The target is the PqqD family protein of the HPr-rel-A system from Aromatoleum.

Target sequence: MTLSVLHGRAFVFSPQWRDEGVSVLFDSNSGDYWLLSPLAREIVRHATEAGPADASAMIRHVGTQAVVLDGVDSGEATIRRVIDELVQLSILAHT

Starting minibinder sequence: QRRVRVYLGDNSAEIEFDDGRRIHFVGLSEAIRELKALIALAFEGGDPSVEALIKALDRVVAQSKSPTLKRIAQELKRRLSQ

A model of the two together, with the target as the first chain:
């Protein structure tokens, strides 16, 4: 099962990509904002940069990166929950 | 005065501006539960206005021990002040 950024989004990320706290994601097409945890930010970043990716590979990669991002809860269940939230909000899509 | 509508679910929240734009939250369910309680307390004594919500968020910034909740409150204040 693959995941990708939903086609048609015009995301603008806050300059807080490297911050350890809450990040802001803006969609200029809808005018909506999303406040993201550090884990959610990393998932969106990876999906944006890597393109369509296998969900299991993404979970493994993000789990490794989240440990490097110091102290973020990065258990597999937590990552899957955040992915599910991103899919429900139409930020990511199963392809 | 500018108004907002706050939608609170079990593990979620949305804030809707009067022009229909919305603020959503991802991966922040624990902070949202705490935020819900603080917002509900702020509305006990008054009108659900932008000013009342900003005052409640000021209390969060001043009183919360959660860095995440403080940052959420700060970002919400910025958007409400525009």
């Amino acid at each position: 099962m693959t995941l990708s950024v939903l086609h048609g989004r015009a995301f603008v990320f806050s300059p807080q990509w490297r911050d350890e706290g809450v990040s802001v994601l803006f969609d200029s097409n809808s005018g909506d904002y999303w406040l993201l945890s550090p884990l959610a930010r990393e998932i969106v970043r990876h999906a944006t940069e890597a393109g369509p990716a296998d969900a299991s590979a993404m979970i493994r990669h993000v789990g490794t990166q989240a440990v490097v991002l110091d102290g973020v809860d990065s258990g597999e269940a937590t990552i899957r929950r955040v992915i599910d939230e991103l899919v429900q909000l139409s930020i990511l899509a199963h392809t | 005065q500018r108004r907002v509508r706050v939608y609170l679910g079990d593990n979620s929240a949305e804030i809707e501006f009067d022009d229909g734009r919305r603020i959503h939250f991802v991966g922040l369910s624990e902070a949202i539960r705490e935020l819900k309680a603080l917002i509900a307390l702020a509305f006990e004594g008054g009108d659900p206005s932008v000013e009342a919500l900003i005052k409640a968020l000021d209390r969060v910034v001043a009183q919360s021990k959660s860095p995440t909740l403080k940052r959420i409150a700060q970002e919400l204040k910025r958007r409400l002040s525009q």

All structures and binding outcomes here are predicted from modeled interfaces, not measured.

The first design carries I23M and R71I. Binder I23, on strand 3, only grazes target Y33 and L35, while binder R71, on helix 3, rests against target V22. As modeled, the pair appears to impair binding severely, and the starting design remains the running best. No reliable pose emerges, so contacts cannot explain the loss.

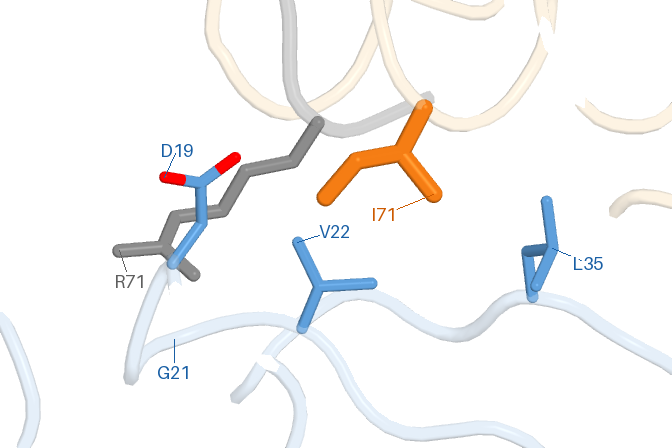
R71I near target V22 and L35, with the old side chain gray, the new one orange and target residues blue. Throughout, dashed lines are the polar contacts of just the one model drawn; the text follows the consensus of the predictions, so the two can differ.

F25D and G27L alter a strand 3 phenylalanine that lies against target L35 and a loop glycine whose backbone hydrogen-bonds to target E85. Together they are expected to weaken the complex greatly. The variant cannot be placed with confidence. A carboxylate may be costly beside a leucine, or the loop may need glycine's flexibility.

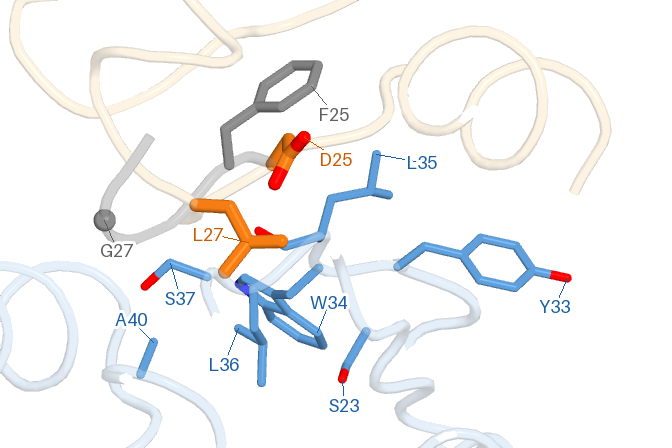
F25D and G27L laid onto the earlier design's pose, near target L35, L36 and S37.

R71L and I72A change neighbors on helix 3, where the arginine contacts target V22 and the isoleucine brushes target V22 and L35. After these mutations, the binder is predicted to hold on far more loosely than the running best. Its pose is uncertain, though alanine may leave too little nonpolar bulk on this helix face.

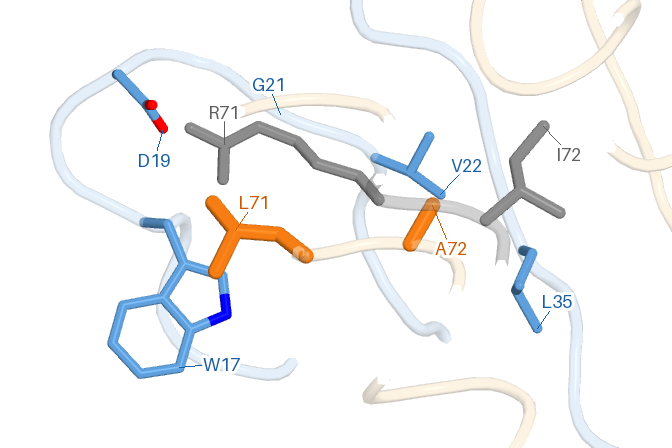
R71L and I72A beside target W17, V22 and L35.

D18E changes a loop residue with no lasting target contact. Its companion, H24G, removes a strand 3 side chain that hydrogen-bonds to target D32 and leans on D32 and W34. This form is predicted to grip the target far more tightly and becomes the running best. Binder G24 keeps the backbone hydrogen bonds to target Y33 and L35. Binder E14 now meets target W34, and the backbones of binder D10 and N11 replace that of G27 in bonding to target E85, although helix 3 loses some packing. Removing the ring plausibly lets the paired strands settle better, but neither mutation is tested alone.

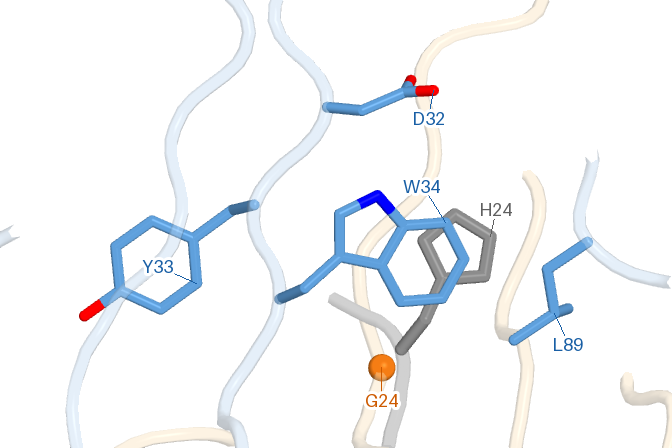
H24G beside target D32, Y33, W34 and L89.

G24P and R79L replace that backbone-paired glycine and a helix 3 arginine lying against target Y33. In the model, they appear to impair binding severely, and no dependable pose results. Proline lacks the amide hydrogen used in strand pairing, which makes it a likely contributor.

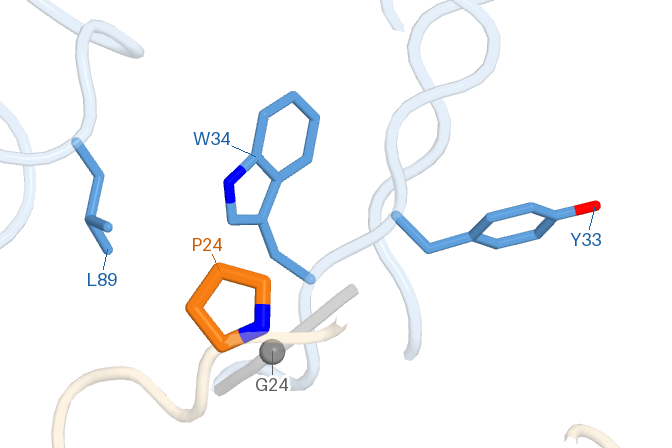
G24P near target Y33, W34 and L89.

R22K and G24W both fall on strand 3. Binder R22 forms a salt bridge with target D32, contacts target W34 and hydrogen-bonds to the backbone of target L89, while the glycine pairs with target Y33 and L35. The mutations are expected to weaken the complex greatly, and their new contacts are uncertain. Tryptophan may crowd the strands, and lysine, although still positive, may not reproduce arginine's spread of hydrogen bonds.

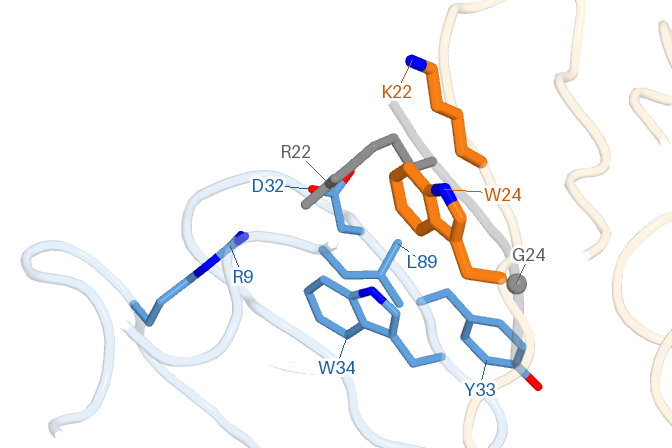
R22K and G24W near target R9, D32, W34 and L89.

N11Y replaces a loop asparagine that touches target E85. V26I enlarges a strand 3 valine that pairs with the backbone of target L35 and S37 and sits against target L36, A40 and L86. After both, the binder is predicted to hold on far more tightly, making this the running best. Binder Y11 lies along target T78, R81, V82 and E85, and binder I26 keeps the strand pairing while contacting target V82, E85 and L86. Binder S12 gains hydrogen bonds to target E85, and binder L28 reaches target L39. The larger side chains probably bury more of the target's helical surface, though their shares cannot be separated.

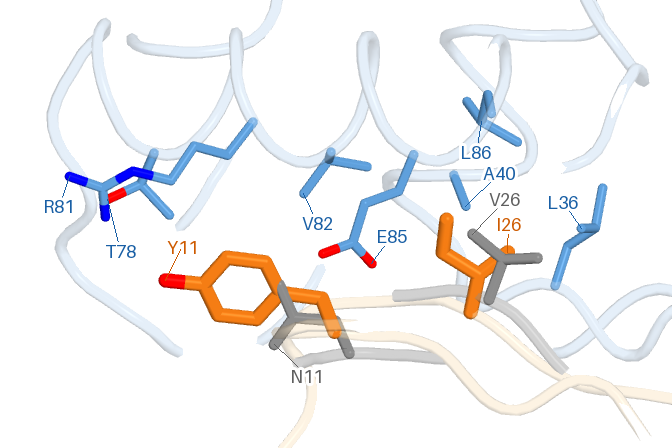
N11Y and V26I with target T78, R81, V82, E85 and L86.

R21T shortens a strand 3 residue resting on target G31. L28Y replaces a loop leucine nestled among target L39, D70, V72, T78 and V82. This form is predicted to grip less tightly than the running best. The threonine still touches target G31, but the tyrosine moves to target V22, S37 and P38, and binder S29 loses its hold on target D70. The rigid ring seems to fit poorly where leucine sat.

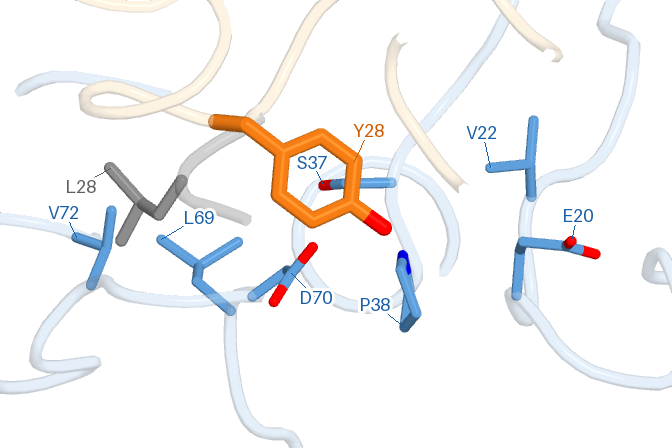
L28Y with target V22, S37, P38, D70 and V72.

R21T returns with R22Y, changing both the contact with target G31 and the arginine that engages target D32, W34 and L89. The modeled effect is a large loss of binding. Binder T21 only skims target S30 and D32. Binder Y22 retains the backbone bonds to target D32 and Y33, but not the salt bridge or the contacts with target W34 and L89, suggesting that strand pairing alone is insufficient here.

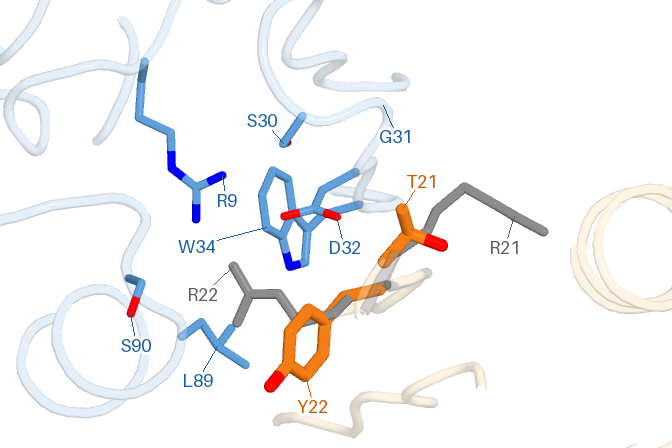
R21T and R22Y near target G31, D32, W34 and L89.

S12H replaces a strand 2 serine that bonds to target E85 through both backbone and side chain, and L76M alters a helix 3 contact with target L35. The pair is expected to weaken the complex greatly. Yet those interactions persist, and the histidine adds contact with target L89. Binder I26 shifts from target V82 and E85 toward W34, L36 and A40, hinting at altered seating, but the contacts do not clearly explain so large a loss.

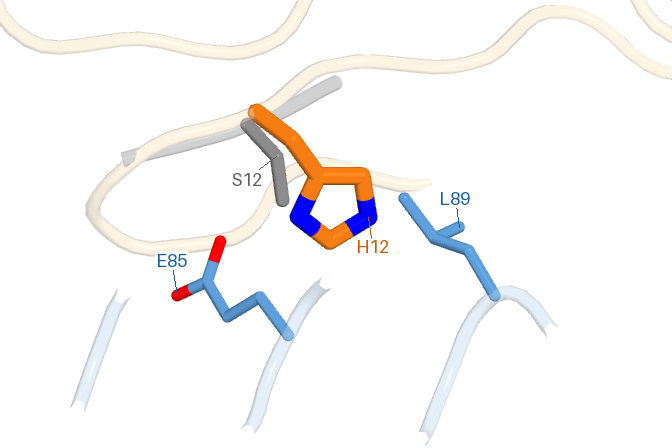
S12H beside target E85 and L89.

L28Y is next combined with R79E, replacing the leucine lodged between target L39 and V82 and reversing the charge beside target Y33. With these mutations, the binder is predicted to hold on more loosely than the running best. The glutamate still contacts target Y33, but the tyrosine touches only target D70, and binder S29 loses its hydrogen bond to that residue. Both designs with Y28 give up the leucine's nonpolar contacts, a plausible shared cause.

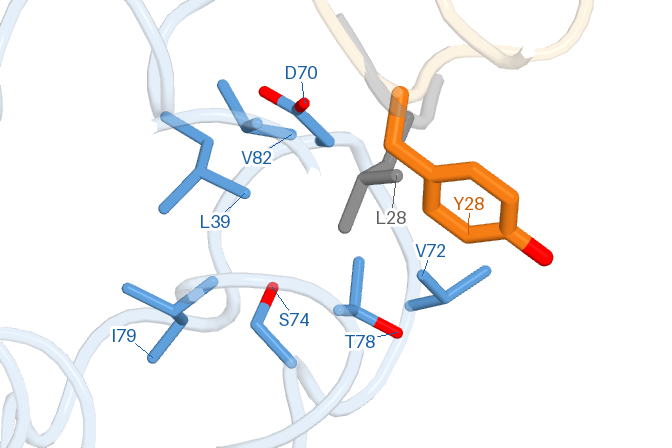
L28Y with target L39, D70, V72, T78 and V82.

Y11N removes the ring lying along target T78, R81, V82 and E85, while I26L reshapes the side chain against target V82, E85 and L86. This form is predicted to grip far less tightly. Binder N11 reaches only target E85, and binder L26 trades target V82 for A40 and L89. Binder D10 and S12 also lose their hydrogen bonds to target E85. Reduced coverage of the target helix and the disrupted polar network probably both contribute.

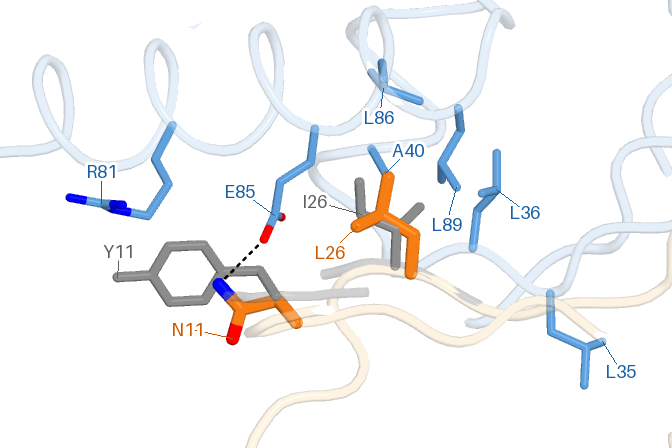
Y11N and I26L near target A40, R81, E85, L86 and L89.

T68S and L76P lie on helix 3, where the threonine touches target E20 and the leucine touches target L35. As modeled, they appear to impair binding severely. The serine hydrogen-bonds to target E20 and the proline still meets target L35, while binder L28 loses target L39. These small changes explain little, although proline could distort the helix by interrupting its backbone hydrogen bonds.

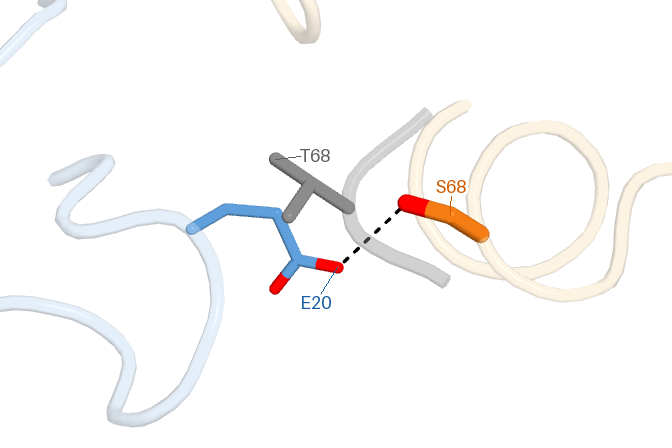
T68S beside target E20.

I26L is paired with R71T. In the running best, the isoleucine contacts target V82, E85 and L86, and the arginine lies against target W17 and forms a salt bridge with target E20. The mutations are expected to weaken the complex. Binder L26 again misses target V82, and binder T71 keeps target W17 but cannot form the salt bridge. Either the altered branching or the missing charge could be responsible.

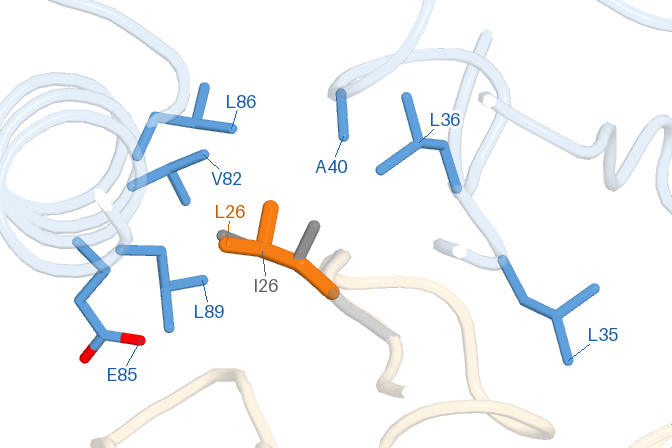
I26L with target L35, V82, E85 and L86.

G24R adds a long, charged side chain where the binder pairs with target Y33 and L35, and L28N puts an amide in place of the leucine among target L39, V72 and V82. Afterward, the binder is predicted to hold on far more loosely than the running best. Binder R24 gains a salt bridge with target D32 but approaches the like charge of target R9. Binder N28 hydrogen-bonds to target S74 yet leaves those three nonpolar neighbors. Repulsion, crowding and lost burial may outweigh the new polar bonds.

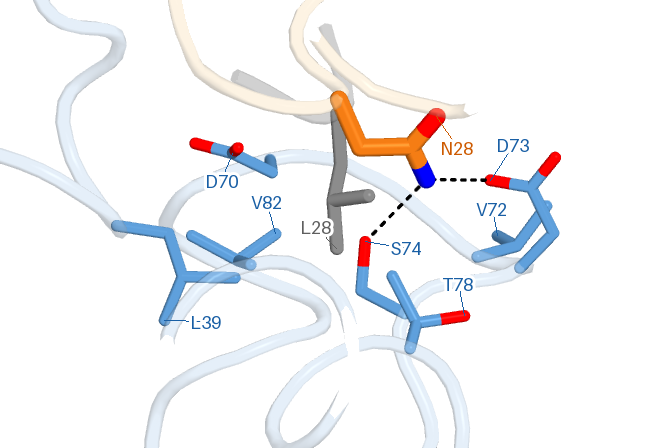
L28N with target L39, D70, V72, S74, T78 and V82.

L28M exchanges the same enclosed leucine for methionine, and R33K changes a helix 1 residue that scarcely reaches target V72. This form is predicted to grip about as tightly as the running best, which is retained. The methionine keeps the leucine's contacts and adds target S74 and I79, while the lysine stays peripheral. A flexible nonpolar chain seems to be tolerated here, with no evident gain from its extra reach.

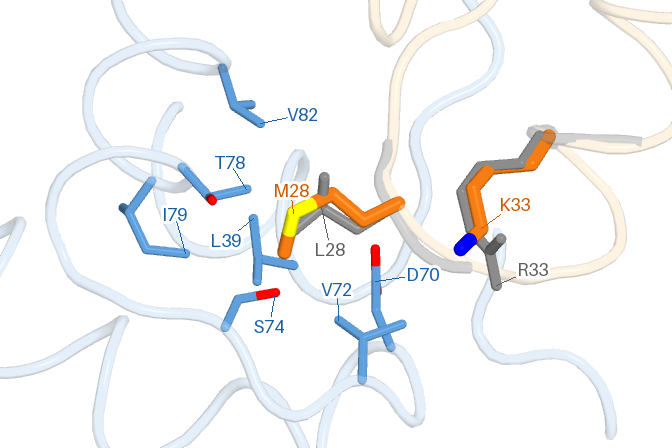
L28M and R33K near target L39, V72, S74, I79 and V82.

The best design overall carries N11Y, D18E, H24G and V26I. It is predicted to bind far better than the starting design, with a confidently modeled interface.

Its sequence is: QRRVRVYLGDYSAEIEFEDGRRIGFIGLSEAIRELKALIALAFEGGDPSVEALIKALDRVVAQSKSPTLKRIAQELKRRLSQ

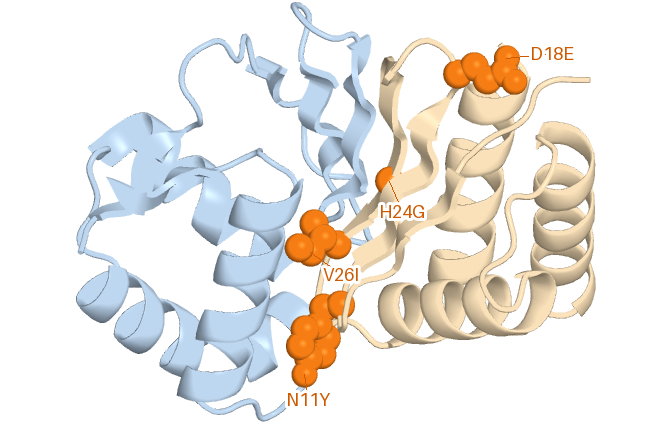
The whole final complex, with the target pale blue, the binder pale orange and the side chains that differ from the start as orange spheres.

The predictions favor a binder that pairs a strand with target Y33, L35 and S37 through binder positions 22, 24 and 26. They prefer arginine at 22, engaging target D32, W34 and L89, glycine at 24, and isoleucine at 26, reaching target V82 and L86. Nearby, they favor tyrosine at binder position 11 along the target helix, a small hydrogen-bonding residue at 12 for target E85, and leucine or methionine at 28 among target L39, V72 and V82. Binder helix 3 completes the interface, with R71 opposite target E20 and nonpolar I72 and L76 against target W17, V22 and L35.

Designs are predicted to fare worse with bulk or proline at binder position 24, aspartate at 25, leucine at 26, tyrosine or asparagine at 28, or proline in helix 3. Because the mutations come in pairs, each single-position preference remains an inference.